Antibody variants against a DUF952 domain protein from Chloroflexota

The antibody Fv covered a patch of this DUF952 domain-containing protein made of a short helix, neighboring strands and their loops, where aromatic and aliphatic side chains lay among glutamates and exposed backbone.

Target sequence: MNSKPQKILHVTTSKIWNQFQSLPFYETESLKNEGFIHNCTKGQLLNVIGRHFSSHQALILLEIETAKLKSPLLMEESYPNDWYPHIYGRLNKDAITRVIPIEADSFGSFILPDNL

Starting Fv: VH: EVQLQESGPSLVKPSQTLSLTCSVTGDSVTSGYWSWIRKFPGNKLEYMGYIHYSGVTTYHPSLKSRISITRDTSKNQYYLQLNSVTTEDTATYYCARIHVFYWGQGTSVTVSS VL: DIVLTQSPATLSVTPGDSVSLSCRASQSEDMVFHWYQQKSHESPRLLIKYVDELESGIPSRFSGSGSGTDFTLSINSVETEDFGMYFCQQKTDTPMTFGGGTKLEIK

The predicted pose of the binder on its target:
């Protein structure tokens, strides 16, 4: 199947991220409701923002090193011929290499850091 | 709070198509992964396949030539079709929302002349 | 496919005994792993998810452990309601599979 990428990204909000400030892990409602945490590759990021976060003015990106994950990572076909990384369990915070705030411009478009 | 209920015939003749319906309440089939699983006499469980809200399906390779899983989002239902059944398809069929583990009650299907 | 081999096929015990049920995978992979209980005439019920995480509403006498190819469901002090079938289940990039089951029955 698809090889696992070395780095993946998770899109969240400061409201959600701050709920886990004192905990060694991060989790989402999707872990409870779907059984996994949604992530994407760099090339999938703008599609994810456009589909799910188009009304937001500020977001947080979590950059994750997949070799440090304690939970299984599966690449699954979420759209035809489009495979997304899913974390089946809690995200251990020591796998997060960067926490990157991003903001929408006046047209509602997000400007992504060059060093993703 | 999520509930799944199977419905369909309890008896199907060999070579016919088995058609089952899963009715979902408490959640929408437009989110997550919706599957069919069967339990043979002798307590063996077999995962058959699923449909994702986007319409992507994944089927067990042994069934791929005979299985179809579809949905109707307006009725909040999804469906199993299994073509060309034999007596070896006699089983209890479950619909299930996988990964969060809501299972229907199961429906017993006998394939017999 | 990943084959899950459960042992023993049948385990006969007296209430109050502590037991362990084994599930061995045919190959070592980064896999999602769960345990289910199924009593007669009922649907399967999730007991343990992600190897060792107890599902909400399941008694603390149940626990899970394991890594690589070897996984264990433990029941500390079996109660009469615990008799029934137990299945392990895996998910990877290959088709999901279940173990053949262990029947836990009264001695």
């Amino acid at each position: 199947m698809n090889s696992k990428p070395q780095k993946i990204l998770h899109v969240t909000t400061s409201k959600i991220w701050n709920q886990f400030q004192s905990l060694p892990f991060y989790e989402t409602e999707s872990l409870k409701n779907e059984g996994f945490i949604h992530n994407c590759t760099k090339g999938q990021l703008l599609n994810v923002i456009g589909r799910h976060f188009s009304s937001h003015q500020a977001l947080i990106l979590l950059e994750i090193e997949t070799a440090k994950l304690k939970s299984p990572l599966l690449m699954e076909e979420s759209y035809p011929n489009d495979w997304y990384p899913h974390i089946y369990g809690r995200l251990n915070k020591d796998a997060i290499t960067r926490v990157i705030p991003i903001e929408a411009d006046s047209f509602g478009s997000f400007i992504l850091p060059d060093n993703l | 709070e999520v509930q799944l209920q199977e419905s369909g015939p309890s008896l199907v003749k060999p070579s016919q198509t088995l058609s089952l319906t899963c009715s979902v309440t408490g959640d929408s089939v437009t989110s997550g992964y919706w599957s069919w699983i069967r339990k043979f006499p002798g307590n063996k469980l077999e995962y058959m396949g699923y449909i994702h809200y986007s319409g992507v399906t994944t089927y067990h390779p042994s069934l791929k030539s005979r299985i179809s899983i579809t949905r109707d989002t307006s009725k909040n239902q999804y469906y199993l079709q299994l073509n060309s059944v034999t007596t070896e398809d006699t089983a209890t069929y479950y619909c299930a929302r996988i990964h969060v583990f809501y299972w229907g009650q199961g429906t017993s299907v006998t394939v017999s002349s | 496919d990943i084959v899950l081999t459960q042992s023993p096929a049948t385990l006969s015990v007296t209430p109050g005994d502590s037991v362990s049920l084994s599930c061995r995978a045919s190959q070592s992979e980064d896999m999602v792993f769960h345990w289910y209980q199924q009593k007669s005439h009922e649907s399967p019920r999730l007991l343990i998810k992600y190897v060792d995480e107890l599902e909400s509403g399941i008694p603390s006498r149940f626990s899970g452990s394991g890594s690589g190819t070897d996984f264990t469901l433990s029941i500390n002090s079996v109660e009469t309601e615990d008799f029934g079938m137990y299945f392990c289940q895996q998910k990877t990039d290959t088709p999901m599979t279940f173990g053949g089951g262990t029947k836990l029955e009264i001695k």

Nothing was measured in a lab; both the structures and the effects were computed. HC and LC mark the binder's heavy and light chains, each numbered sequentially. Every variant was compared with the template, the best design up to that point.

Variant 1, LC p.Asp30Leu + LC p.Tyr50Ala, replaced an aspartate that paired with target Lys4 and touched Pro72, and a tyrosine that lay against target Leu31, Tyr88 and Gly89 and hydrogen-bonded to the Gly35 backbone. Predicted binding was weaker. No reliable pose emerged, perhaps because alanine left the ring's space empty.

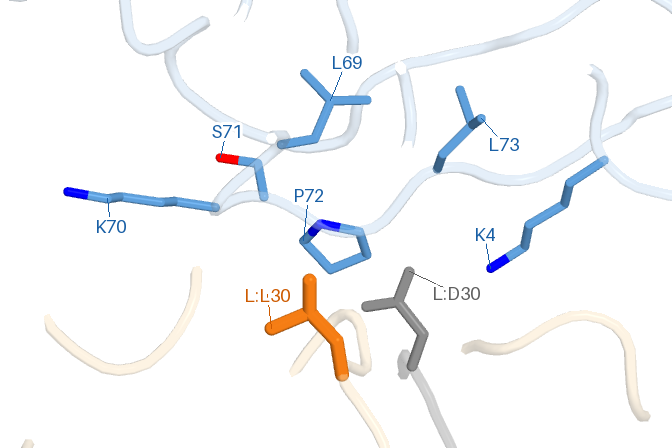
LC p.Asp30Leu near target Lys4 and Pro72, with the old side chain gray, the new one orange and target residues blue. Only one of the repeated predictions is pictured each time, with dashes for its possible hydrogen bonds; the text follows the consensus of the predictions, so the two can differ.

Variant 2 was HC p.Val100Tyr + LC p.Lys91Val. The valine had no lasting contact, while the lysine lay along target Leu74 and Tyr88 and formed a salt bridge with Glu76. Predicted affinity fell sharply, and the complex was uncertain. Valine lacks lysine's reach and charge, although the added tyrosine may also have interfered.

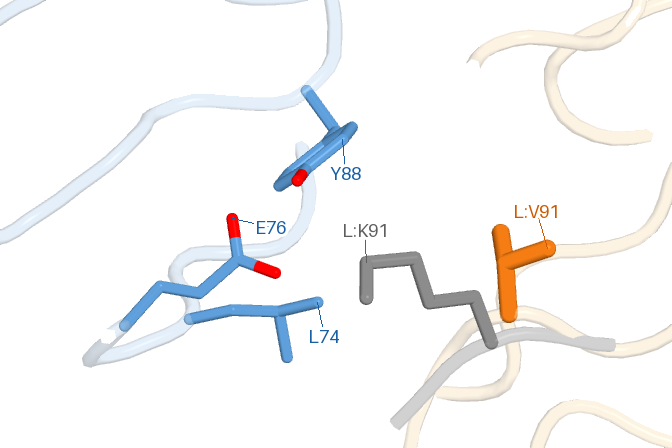
LC p.Lys91Val, laid onto the template's pose, with target Leu74, Glu76 and Tyr88.

In variant 3, LC p.Val32Phe + LC p.Asp93Trp, the valine had rested on target Pro72 and Tyr88, and the aspartate had grazed Leu74 and Met75. The predicted effect was strongly negative. With no dependable pose, crowding by the larger rings was only a plausible explanation.

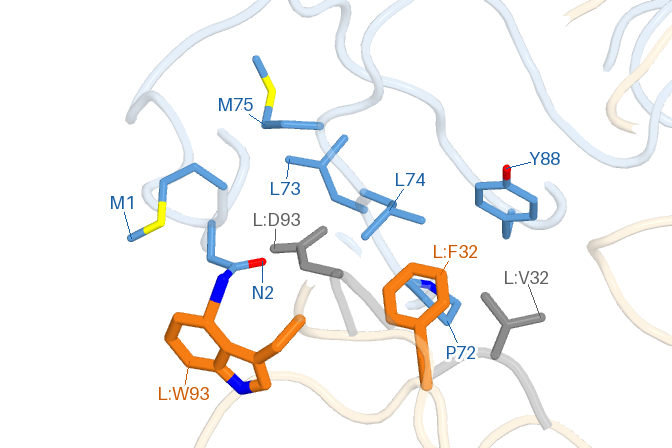
LC p.Val32Phe + LC p.Asp93Trp with target Pro72, Leu74, Met75 and Tyr88.

Variant 4, HC p.Tyr33Val + HC p.Arg97Tyr + LC p.Tyr50Thr, changed a ring against target Phe36, an arginine bonded to the target Asn33 backbone, and the ring over target Leu31 and Tyr88. It was predicted to be very harmful. The binder could not be placed confidently, possibly because several contacts were disturbed at once.

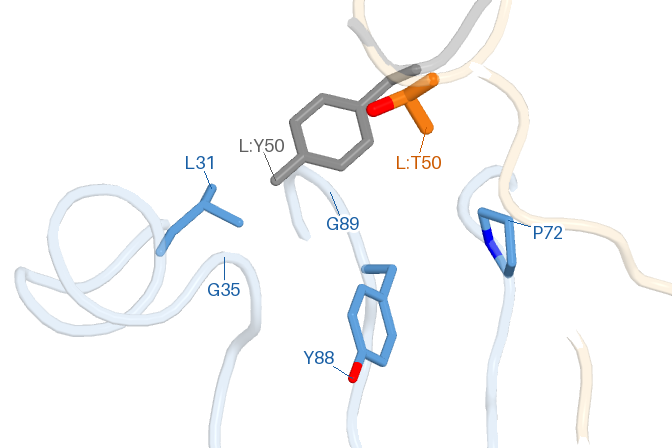
LC p.Tyr50Thr with target Leu31, Gly35, Tyr88 and Gly89.

Variant 5, HC p.His99Tyr + LC p.Met96Ile, altered a histidine touching target Gly35 and Tyr88 and a methionine without steady contact. Predicted affinity rose, and this became the template. HC Tyr99 both packed against target Tyr88 and hydrogen-bonded to it, while LC Ile96 stayed off the target. The longer, hydroxyl-bearing ring may have fitted better, but an indirect contribution from isoleucine remained possible.

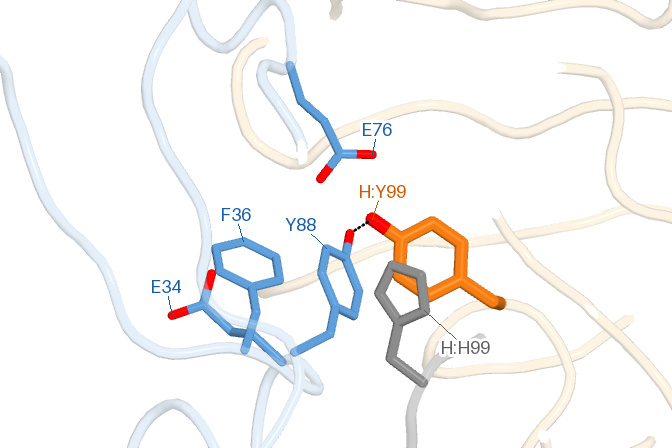
HC p.His99Tyr near target Phe36, Glu76 and Tyr88, with the old binder laid onto the new pose.

Variant 6, HC p.Val29Ile + HC p.Tyr99Asn, exchanged a noncontacting valine and that new partner of target Tyr88. The pair was predicted to be harmless but no gain, so the template stayed. HC Asn99 kept both the packing and the hydrogen bond, suggesting that a small polar amide could serve here. Nearby, HC Ile98 left target Asn33 and Glu34, while HC Val100 reached Glu34.

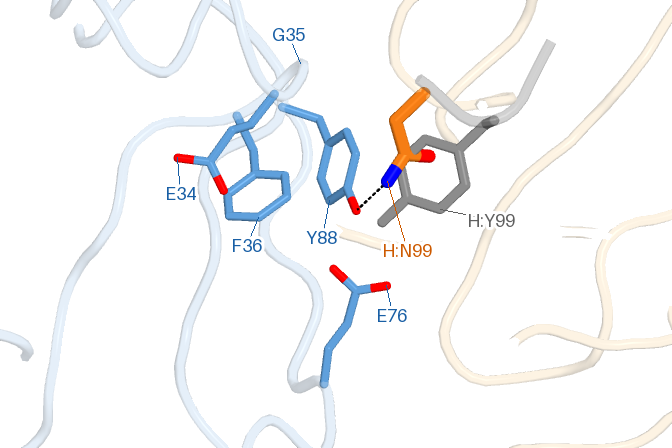
HC p.Tyr99Asn with target Phe36, Glu76 and Tyr88.

Variant 7 combined HC p.Gly32Thr + HC p.Tyr50Asn + LC p.Met31Ala. The glycine had brushed target Glu34, the tyrosine had no steady contact, and the methionine had skimmed target Pro72. The predicted effect was negative. HC Thr32 packed against Glu34 and little else changed, so contacts did not explain the loss.

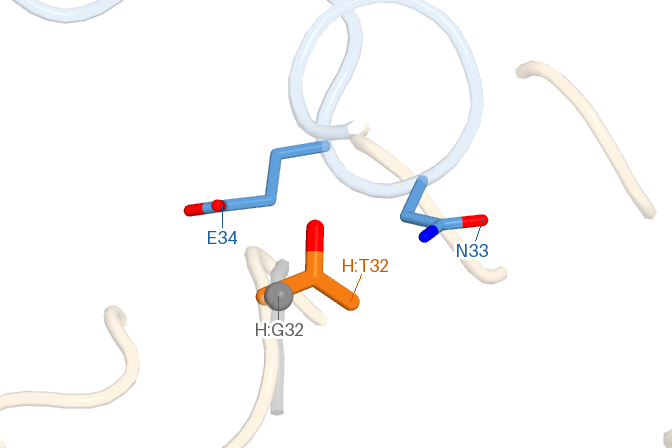
HC p.Gly32Thr beside target Asn33 and Glu34.

Variant 8 was HC p.Ser54Asp + LC p.Tyr50Asp + LC p.Lys91His. The serine had bonded to the target Ser78 backbone and touched Tyr79, the tyrosine had covered target Leu31 and Tyr88, and the lysine had paired with target Glu76. Predicted binding was much weaker, with no trustworthy pose. Adding two carboxylates and removing a positive charge probably suited this glutamate-bearing surface poorly.

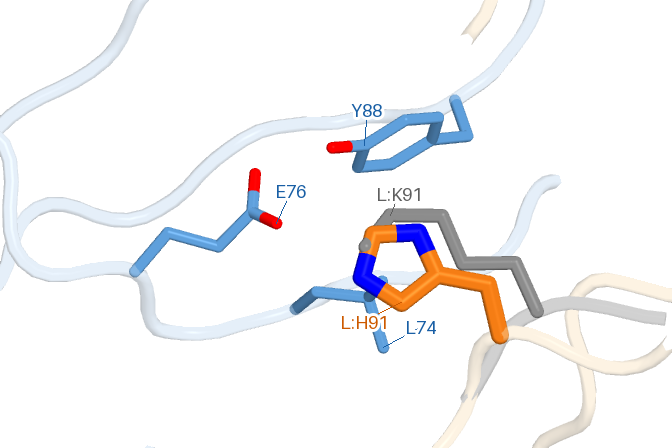
LC p.Lys91His with target Leu74, Glu76 and Tyr88.

Variant 9, LC p.Tyr50Glu + LC p.Asp93Asn, swapped the ring on target Leu31, Tyr88 and Gly89 and an aspartate grazing target Leu74. Predicted affinity fell. LC Asn93 gained a hydrogen bond to the target Met75 backbone, but LC Glu50 only brushed Pro72 and Tyr88, and HC Tyr99 lost its bond to target Tyr88. A flexible acid was likely a poor substitute for a flat ring.

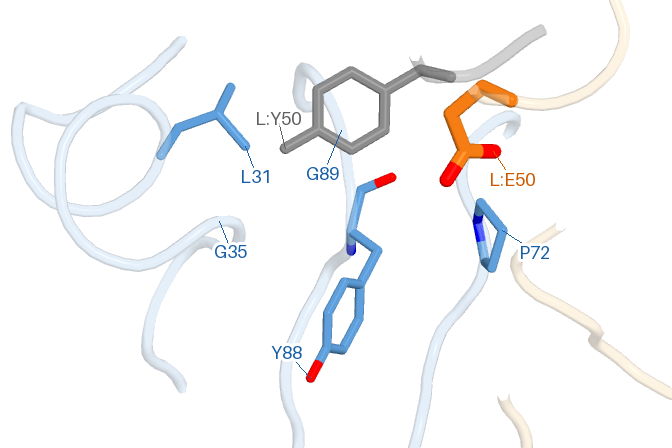
LC p.Tyr50Glu with target Leu31, Gly35, Pro72 and Tyr88.

Variant 10, HC p.Ile98Thr + LC p.Ile96Trp, replaced one isoleucine against target Asn33 and Glu34 and another away from the target. It was predicted to be severely harmful, and the pose was unresolved. Since variant 6 had shed those HC Ile98 contacts without cost, tryptophan may instead have disrupted the binder's own packing.

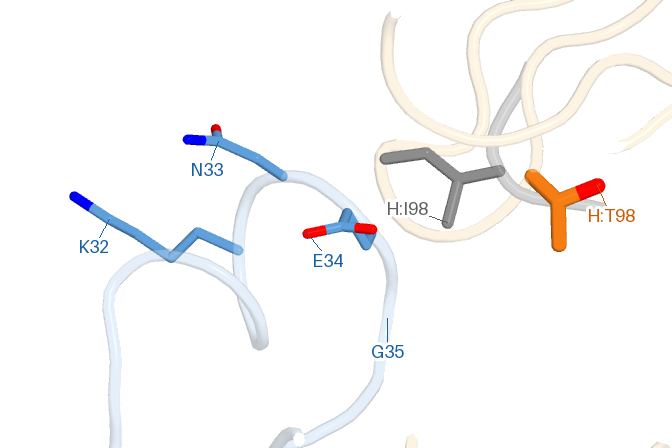
HC p.Ile98Thr, laid onto the template's pose, near target Asn33 and Glu34.

Variant 11, HC p.Tyr99His + LC p.Met31Pro, changed the tyrosine bonded to target Tyr88 and the methionine skimming target Pro72. Predicted binding was weaker. Histidine still packed against Tyr88 without the hydrogen bond, and LC Asp30 lost touch with Pro72. Either the reversion or proline's constraint on its loop could have been responsible.

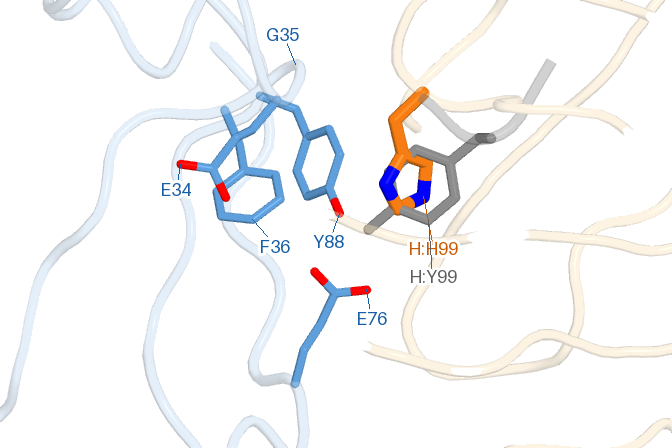
HC p.Tyr99His with target Gly35, Phe36 and Tyr88.

Variant 12, HC p.Tyr33Val + HC p.Tyr99Asn + LC p.Tyr50Phe, replaced tyrosines that respectively met target Phe36, Tyr88, and the patch around Leu31, Gly35 and Tyr88. Predicted affinity was essentially unchanged, and the template was retained. HC Val33 had no steady contact and HC Asn99 only faint ones, but LC Phe50 still lay on target Tyr88 and Gly89. This suggested that the ring at LC 50 mattered more than its hydroxyl, and that HC Tyr33 and the HC 99 hydrogen bond were dispensable in this combination.

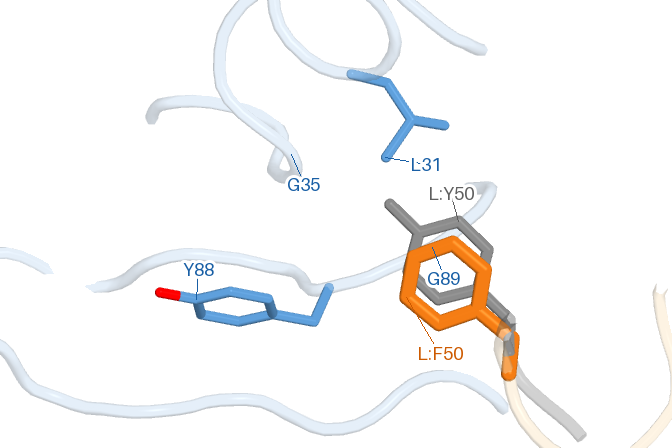
LC p.Tyr50Phe with target Leu31, Gly35, Tyr88 and Gly89.

Variant 13 was HC p.His52Asn + LC p.Asp30Thr + LC p.Thr92Ser. The histidine had rested on target Ser78, the aspartate had engaged target Lys4 and Pro72, and the threonine had grazed target Leu74. The set was predicted to be helpful and became the template. HC Asn52 bonded to the Ser78 backbone, and HC Tyr53 gained a bond to Ser78 and packing against Ser78 and Tyr79. LC Thr30 kept Pro72 without the salt bridge, and LC Ser92 still grazed Leu74. A closer fit along the target strand was the likely benefit, though no mutation was isolated.

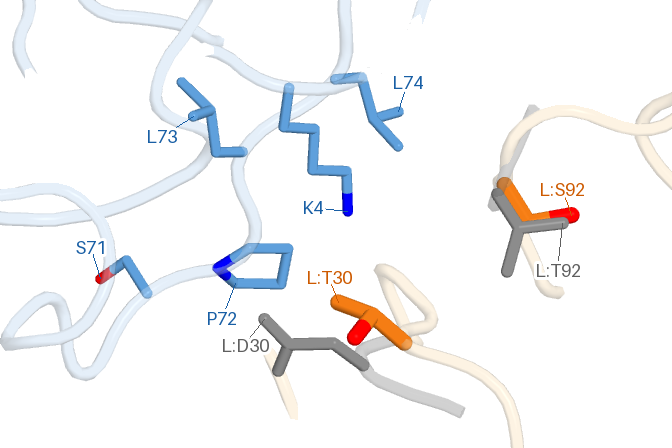
LC p.Asp30Thr + LC p.Thr92Ser near target Lys4, Pro72 and Leu74.

Variant 14 was HC p.Tyr99Asn + LC p.Glu29Ile + LC p.Met31Lys. The tyrosine now packed against target Phe36 and Tyr88 and bonded to Glu76 and Tyr88; the glutamate had no steady contact, and the methionine skimmed target Pro72. The predicted effect was negative. HC Asn99 held only Tyr88, and HC Tyr53 lost its packing against target Tyr79. Asparagine had been tolerated earlier, so either this template relied more on the ring or the LC mutations were costly.

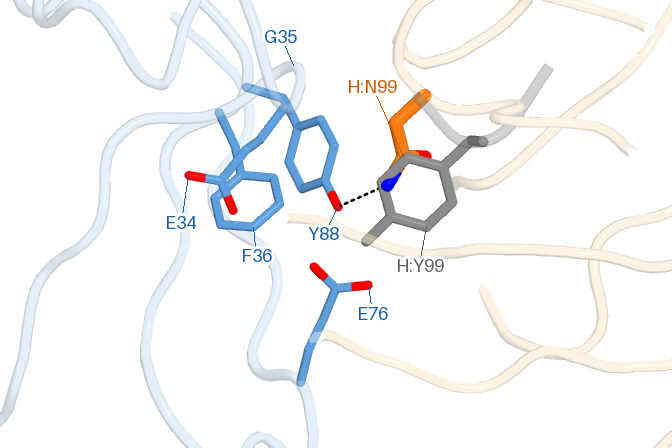
HC p.Tyr99Asn with target Phe36, Glu76 and Tyr88.

Variant 15, HC p.Thr58Asn + LC p.Pro95Ser, changed two residues without lasting target contacts. Predicted binding was stronger, and it became the template. Neither new residue engaged the target, and HC Tyr53 lost its packing against target Ser78, leaving the gain unexplained by contacts.

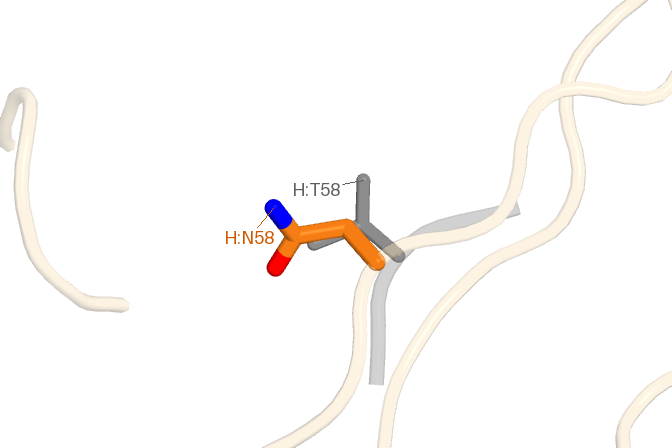
HC p.Thr58Asn, with no target residue close enough to be drawn.

Variant 15 was the best overall, with a confidently modelled interface and much stronger predicted binding than the start. It carried HC p.His52Asn + HC p.Thr58Asn + HC p.His99Tyr + LC p.Asp30Thr + LC p.Thr92Ser + LC p.Pro95Ser + LC p.Met96Ile.

Final Fv: VH: EVQLQESGPSLVKPSQTLSLTCSVTGDSVTSGYWSWIRKFPGNKLEYMGYINYSGVTNYHPSLKSRISITRDTSKNQYYLQLNSVTTEDTATYYCARIYVFYWGQGTSVTVSS VL: DIVLTQSPATLSVTPGDSVSLSCRASQSETMVFHWYQQKSHESPRLLIKYVDELESGIPSRFSGSGSGTDFTLSINSVETEDFGMYFCQQKSDTSITFGGGTKLEIK

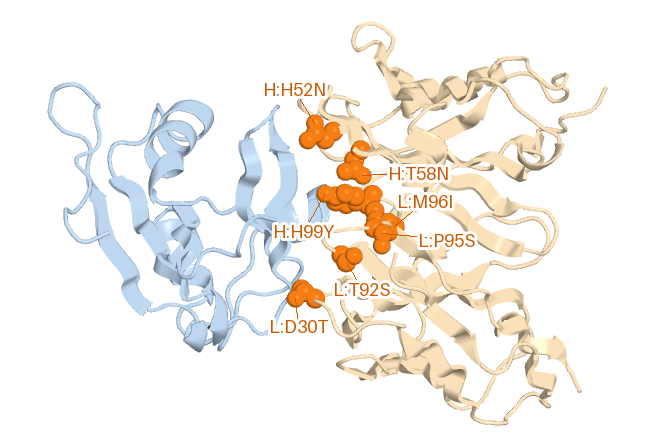
The final complex, target pale blue and binder pale orange, with side chains that differ from the start as orange spheres.

The predictions favored surrounding target Tyr88 with an aromatic ring at LC 50, a compact valine at LC 32, and a lysine at LC 91 that also paired with target Glu76. Tyrosine at HC 99 completed that cluster, although asparagine sometimes sufficed. Along target Glu77 to Pro80, they favored small hydrogen-bonding residues at HC 52 and 54, with HC Tyr53 and HC Val56 supplying packing. The salt bridge to target Lys4 appeared expendable. Changes to avoid, all judged in combinations, were small or acidic residues at LC 50, loss of LC Lys91, bulky rings at LC 32, 93 or 96, and replacement of LC Met31, whose variants all had weaker predicted binding despite its slight contact.